The target was the chromosomal replication initiator protein, or possibly one domain of it.

Target sequence: MLMTYSQTEQYMWADRILNAVCSVGGVTFIQLVSETKTVKTNVLRGLYCVLTRDYSVHPERAALLISRTRQNVINQTRRYWQYLQVKDKVIVNLYNEIKELLKQYDNEKRL

Starting antibody Fv, numbered sequentially along each chain: VH: EVQLVESGGGLVKPGGSLKLSCAASGFTFSSYHMSWVRQTPEKRLELVAHISNNGGTTYYPDTVKGRFTISRDNAKNTLYLQMSSLKSEDTAMYYCTRGTGVSLYSAYWGQGTTLTVSS VL: DIVMTQSHKFMSTSVGDRVSITCKASQDIRSLLAWYQQRPGQSPKLLIYSASIRHTGVPDRFTGSGSGTDFTFTISSVQAEDLAVYYCQQGSSYSITFGGGTKLEIK

All structures and binding outcomes here were predicted by computation, and none was measured.

The first mutant, L:Y94G, removed a CDR-L3 tyrosine that rested against the target's Thr28 (antibody residues carry H: or L: for the heavy or light chain, and target residues have no prefix). Our calculations indicated that it disfavored complex formation, so the starting antibody remained the working design. The mutant could not be placed reliably on the target. Glycine may have loosened the loop as well as giving up the contact.

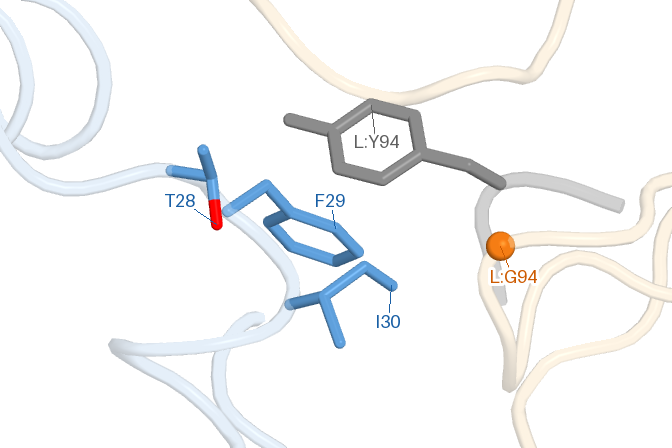
L:Y94G laid onto the earlier pose, with the old side chain in gray, the new residue in orange, and target Thr28, Phe29 and Ile30 in blue. Here and below, any dashes link polar atoms that lie close in one sampled model; the text counts only contacts that most of the models share.

In CDR-H1, H:T28L replaced a threonine that hydrogen-bonded to Glu108. The computed verdict was that it made little difference, and it was not kept. Leucine lay against Gln104 and Glu108 and bonded to Glu108 through its backbone, which probably compensated for the missing hydroxyl.

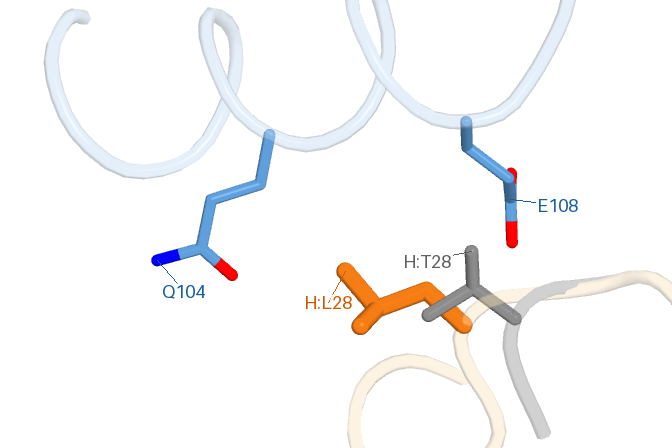
H:T28L beside target Gln104 and Glu108.

L:Y49V altered a framework tyrosine that hydrogen-bonded to Asp15. Compared with the working design, this mutant ranked far lower for predicted binding and was discarded. No dependable pose emerged. Valine has neither the reach nor the hydroxyl of tyrosine, and either loss could have mattered.

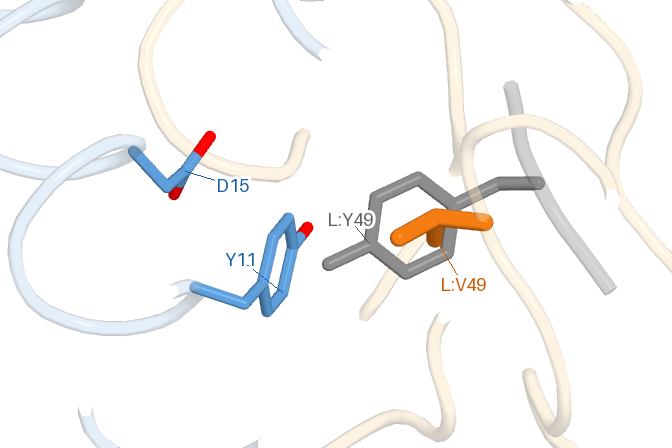
L:Y49V laid onto the earlier pose, near target Tyr11 and Asp15.

H:V102P changed a CDR-H3 valine that sat against Asn19, Cys22 and Phe29. Under this replacement, predicted affinity went up, and the mutant became the working design. Proline kept those contacts and added Leu18. Its compact ring seemed to suit this largely nonpolar patch, and it may also have steadied the loop.

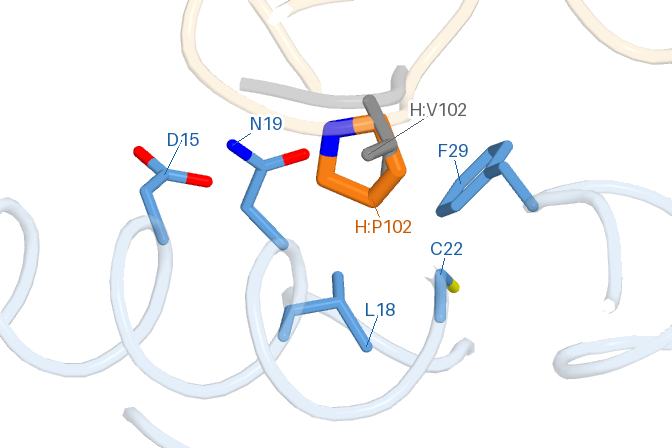
H:V102P among target Asp15, Leu18, Asn19, Cys22 and Phe29.

In H:F27H/L:S92I, the original phenylalanine had no persistent target contact, and the serine only grazed Ile30. The calculations found the pair neutral toward complex formation, and neither was retained. H:His27 stayed clear of the target, and L:Ile92 remained marginal. Elsewhere, hydrogen bonds formed from H:Thr100 to Asp15 and from L:Arg30 to the Ser67 backbone, while L:Ser31 lost its bond to Ser67. These shifts may have offset one another.

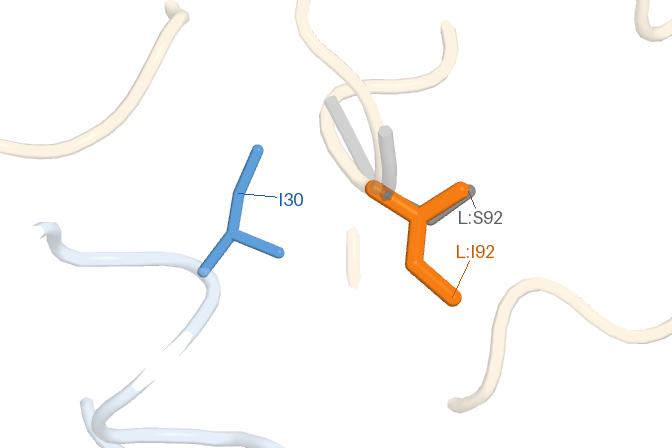
L:S92I beside target Ile30.

H:P102Q returned to the proline nestled against Leu18, Asn19, Cys22 and Phe29. The model judged it detrimental, so proline stayed. Glutamine touched Asn19 and Cys22 but lost Leu18 and Phe29, suggesting that a long, polar side chain fitted poorly against the hydrophobic part of the patch.

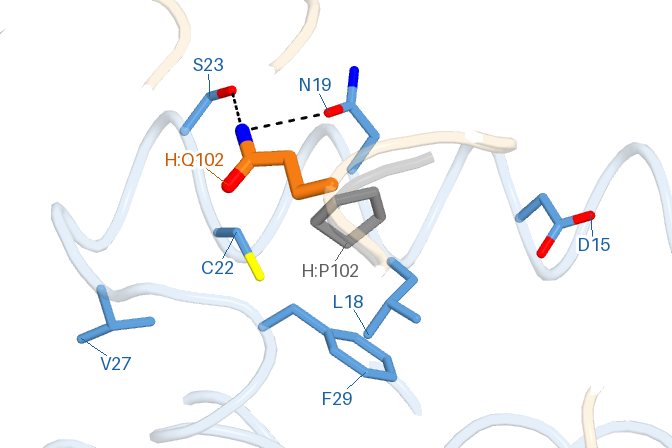
H:P102Q with target Leu18, Asn19, Cys22, Phe29 and their neighbors.

H:T100D replaced a CDR-H3 threonine that just brushed Asp15. Against the working design, it ranked lower for predicted binding and was dropped. The aspartate made equally slight contact, but it put a negative charge near another carboxylate, so repulsion was a plausible cause.

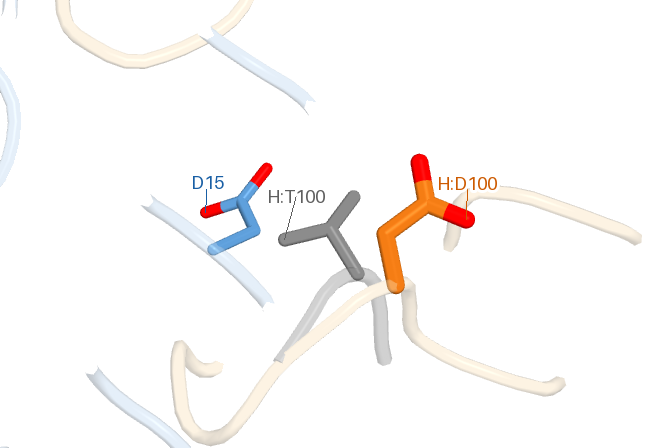
H:T100D beside target Asp15.

L:Y49D revisited the framework tyrosine, which now both leaned on Asp15 and hydrogen-bonded to it. Modelled affinity fell steeply, and the tyrosine was kept. As with valine, no trustworthy pose was found. Both replacements removed the long aromatic side chain, which pointed to its reach and bulk as important, and aspartate may also have repelled Asp15.

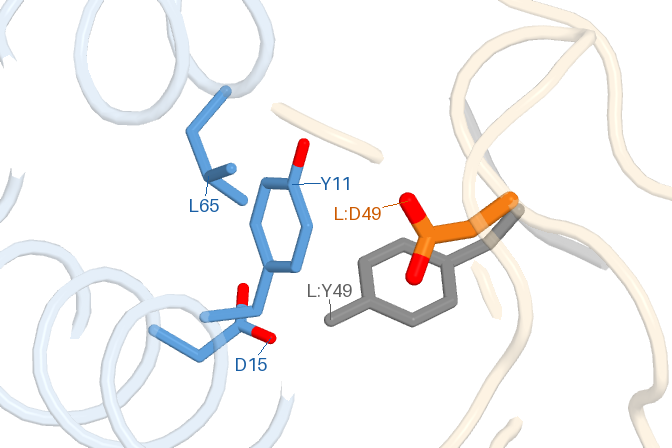
L:Y49D laid onto the earlier pose, near target Tyr11, Asp15 and Leu65.

H:F27G/L:Y94D combined replacement of the noncontacting phenylalanine with that of the CDR-L3 tyrosine, which by then packed against and hydrogen-bonded to the target's Thr28. Our calculations indicated that the pair favored complex formation, and both were carried forward. H:Gly27 made no lasting contact, L:Asp94 only skimmed Ile30, and H:Thr100 gained a hydrogen bond to Asp15. That bond had also appeared in a neutral mutant, so the contacts did not readily explain the gain, and neither replacement could be credited alone. Position L:94 evidently could do without an aromatic ring, at least in this combination.

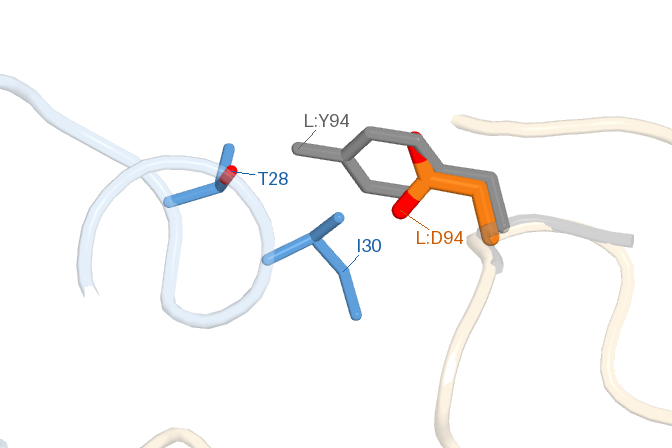
L:Y94D near target Thr28 and Ile30.

The next mutant was L:R30Y/L:S93G. The CDR-L1 arginine hydrogen-bonded to the Val33 backbone, lay against Glu35 and Ser67, and formed a salt bridge with Glu35, despite the like charge of Arg68 nearby. The serine scarcely reached Ile30. The predicted effect was strongly detrimental, and the pair was rejected. The complex had no reliable pose. Losing the arginine's charge and contacts was a likely cause, but a glycine in CDR-L3 could also have contributed.

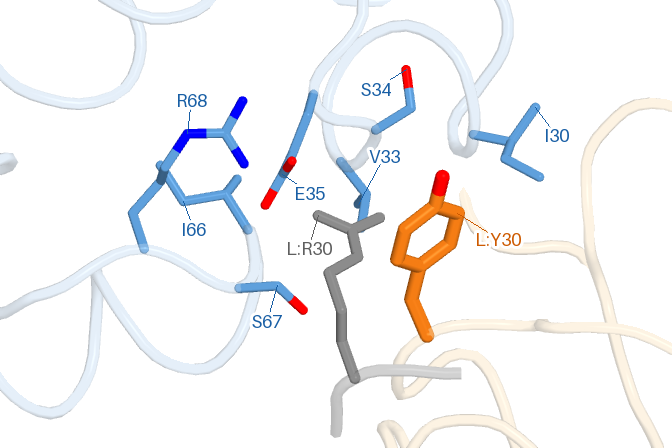
L:R30Y near target Val33, Glu35, Ser67 and Arg68.

H:P102A/L:I53L changed the proline on the Leu18, Asn19, Cys22 and Phe29 patch, along with a CDR-L2 isoleucine that contacted Tyr11, Leu64 and Leu65. The mutant ranked below the working design for predicted binding and was set aside. Alanine kept all of proline's partners, whereas leucine lost Leu65. H:Thr57 picked up the target's Thr28 and L:Asp94 settled against Ile30, but L:Thr56 left Thr8. A poorer leucine fit, a more flexible CDR-H3, or both could have been responsible.

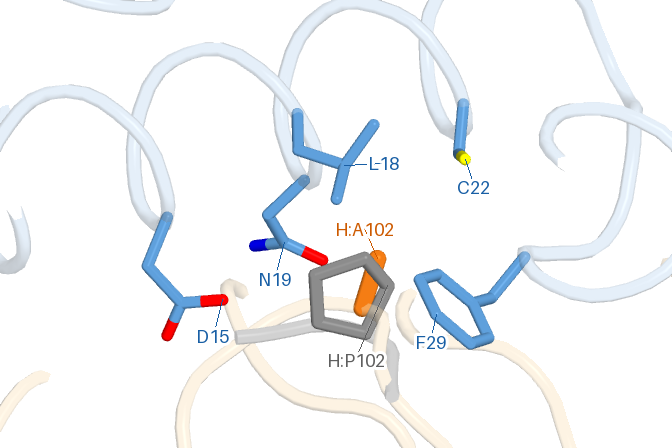
H:P102A among target Asp15, Leu18, Asn19, Cys22 and Phe29.

H:S103A/L:H55F replaced a CDR-H3 serine lying against Phe29 and a CDR-L2 histidine with no regular target contact. With these replacements, expected affinity rose, and both entered the working design. Alanine still touched Phe29, and L:Phe55 stayed off the target. A methyl group may have suited the aromatic ring better than a hydroxyl did, or the new phenylalanine may have helped within the antibody. The contacts could not distinguish these possibilities.

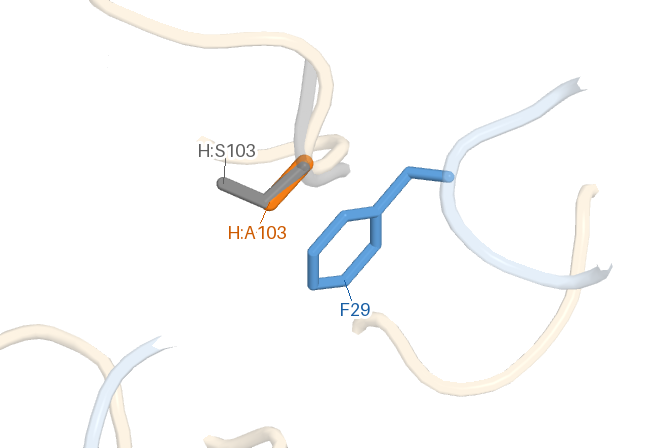
H:S103A against target Phe29.

H:L104G removed the neighboring CDR-H3 leucine, which rested on Ile30. The calculations showed complex formation to be favored, and the glycine was adopted. It made no sustained contact itself, but H:Thr28 gained a hydrogen bond to the Gln104 backbone and L:Tyr49 came against Leu65. Removing the bulk, or freeing the backbone, may have let the antibody seat better overall.

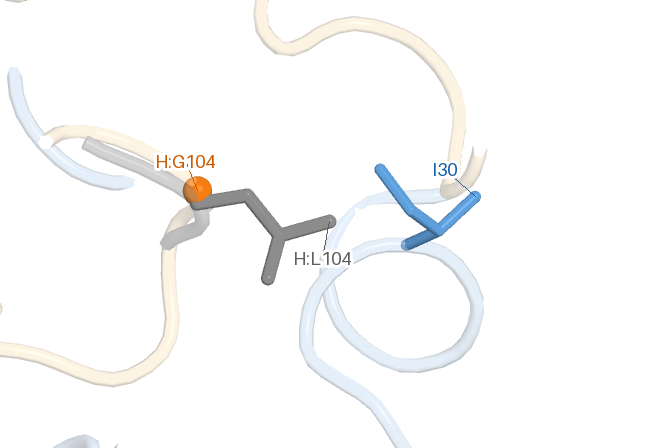
H:L104G near target Ile30.

H:S31R changed a CDR-H1 serine that hydrogen-bonded to Gln104, touched Tyr105, and bonded to Asn19 through its backbone. The computed verdict was severely detrimental, so serine stayed. Arginine lay against Gln104 and Tyr105 and formed a salt bridge with Glu108, but the serine's hydrogen bonds were gone. H:Thr28 also lost the Gln104 backbone, and H:Tyr32 lost its Tyr105 contact and its bond to Glu108. The large side chain apparently disrupted a network worth more than the new salt bridge.

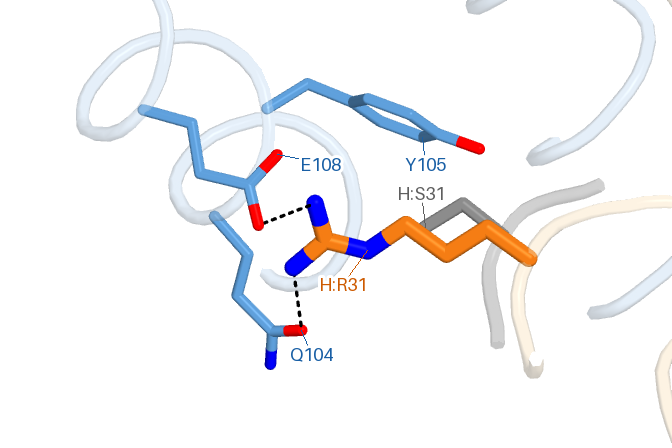
H:S31R with target Gln104, Tyr105 and Glu108.

L:R30K replaced the arginine that bonded to the Val33 backbone and lay against Glu35 and Ser67, close to Arg68. It ranked about level with the working design for predicted binding and was not taken up. Lysine lost the Val33 bond but formed a salt bridge with Glu35 and kept Ser67, still near Arg68, while H:Ser31 gained packing against Gln104. Either long, positive side chain seemed able to serve here.

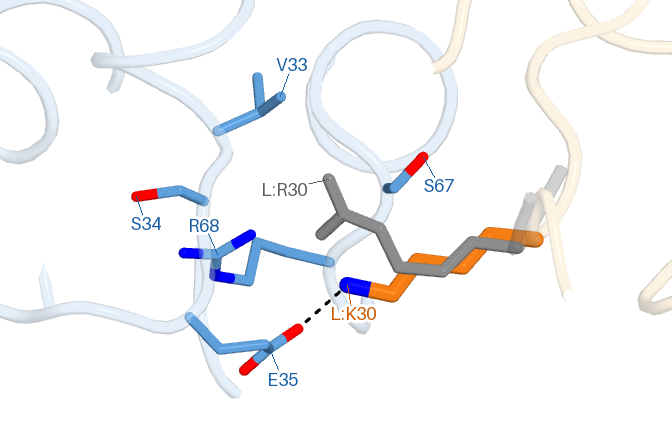
L:R30K near target Val33, Glu35, Ser67 and Arg68.

H:S31I again replaced the serine that engaged Asn19, Gln104 and Tyr105. Modelled affinity went down, and the working design was unchanged. Isoleucine kept the backbone bond to Asn19 and the Tyr105 contact but lost the bond to Gln104. Also lost were the H:Thr28 bond to Gln104, the H:Thr100 backbone bond to Asn19, and the L:Tyr49 contact with Leu65. Together with the arginine result, this suggested that the site needed a small side chain able to hydrogen-bond.

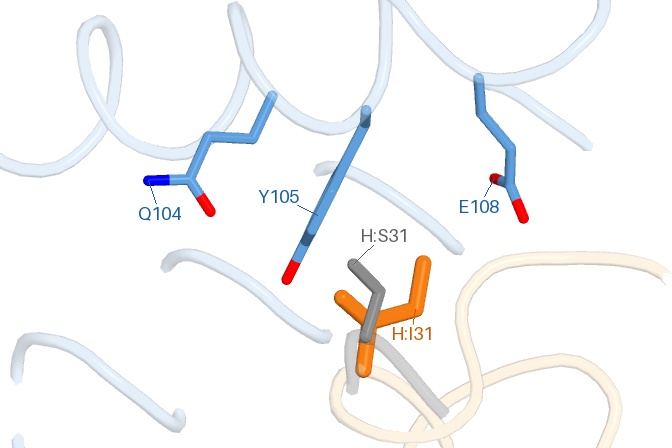
H:S31I with target Gln104, Tyr105 and Glu108.

The best design carried H:F27G/H:V102P/H:S103A/H:L104G/L:H55F/L:Y94D. It ranked far above the starting antibody for predicted binding, and its interface was modelled with confidence.

Final sequence: VH: EVQLVESGGGLVKPGGSLKLSCAASGGTFSSYHMSWVRQTPEKRLELVAHISNNGGTTYYPDTVKGRFTISRDNAKNTLYLQMSSLKSEDTAMYYCTRGTGPAGYSAYWGQGTTLTVSS VL: DIVMTQSHKFMSTSVGDRVSITCKASQDIRSLLAWYQQRPGQSPKLLIYSASIRFTGVPDRFTGSGSGTDFTFTISSVQAEDLAVYYCQQGSSDSITFGGGTKLEIK

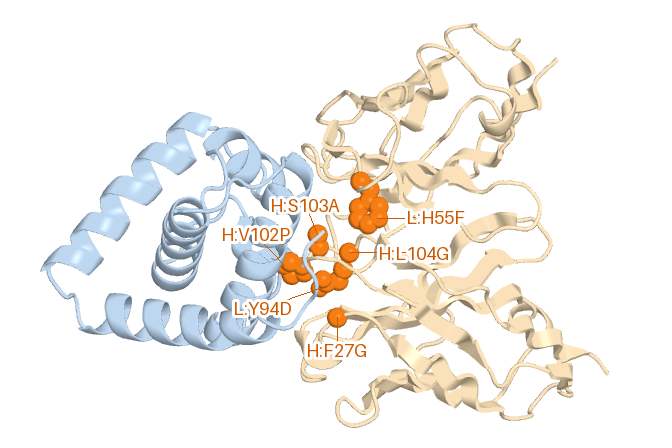
The whole final complex, with the target in pale blue, the antibody in pale orange, and side chains that differ from the start as orange spheres.

Overall, the predictions favored compact, nonpolar CDR-H3 residues, with proline at H:102 against Leu18, Asn19, Cys22 and Phe29, followed by glycine rather than leucine at H:104. Alanine at H:103 covered Phe29 along with L:Leu32, though it was tested only in a pair. On the polar side, they favored a small hydrogen-bonding residue at H:31, where serine worked with H:Thr28 and H:Tyr32 to engage Gln104, Tyr105 and Glu108. Neutral H:Thr100 bonded to Asp15 and Asn19, and the untested H:Asn53 to Ser23.

In the light chain, the predictions favored tyrosine at L:49, which ended up against Leu65 and no longer bonded to Asp15, and accepted arginine or lysine at L:30 near Glu35. L:Ile53 covered Tyr11, Leu64 and Leu65, while L:Ser31 bonded to Ser67 and L:Thr56 touched Thr8. The changes to avoid, by these calculations, were acidic residues facing Asp15, short side chains at L:49, bulk at H:31, a long polar residue at H:102, and glycine at L:94.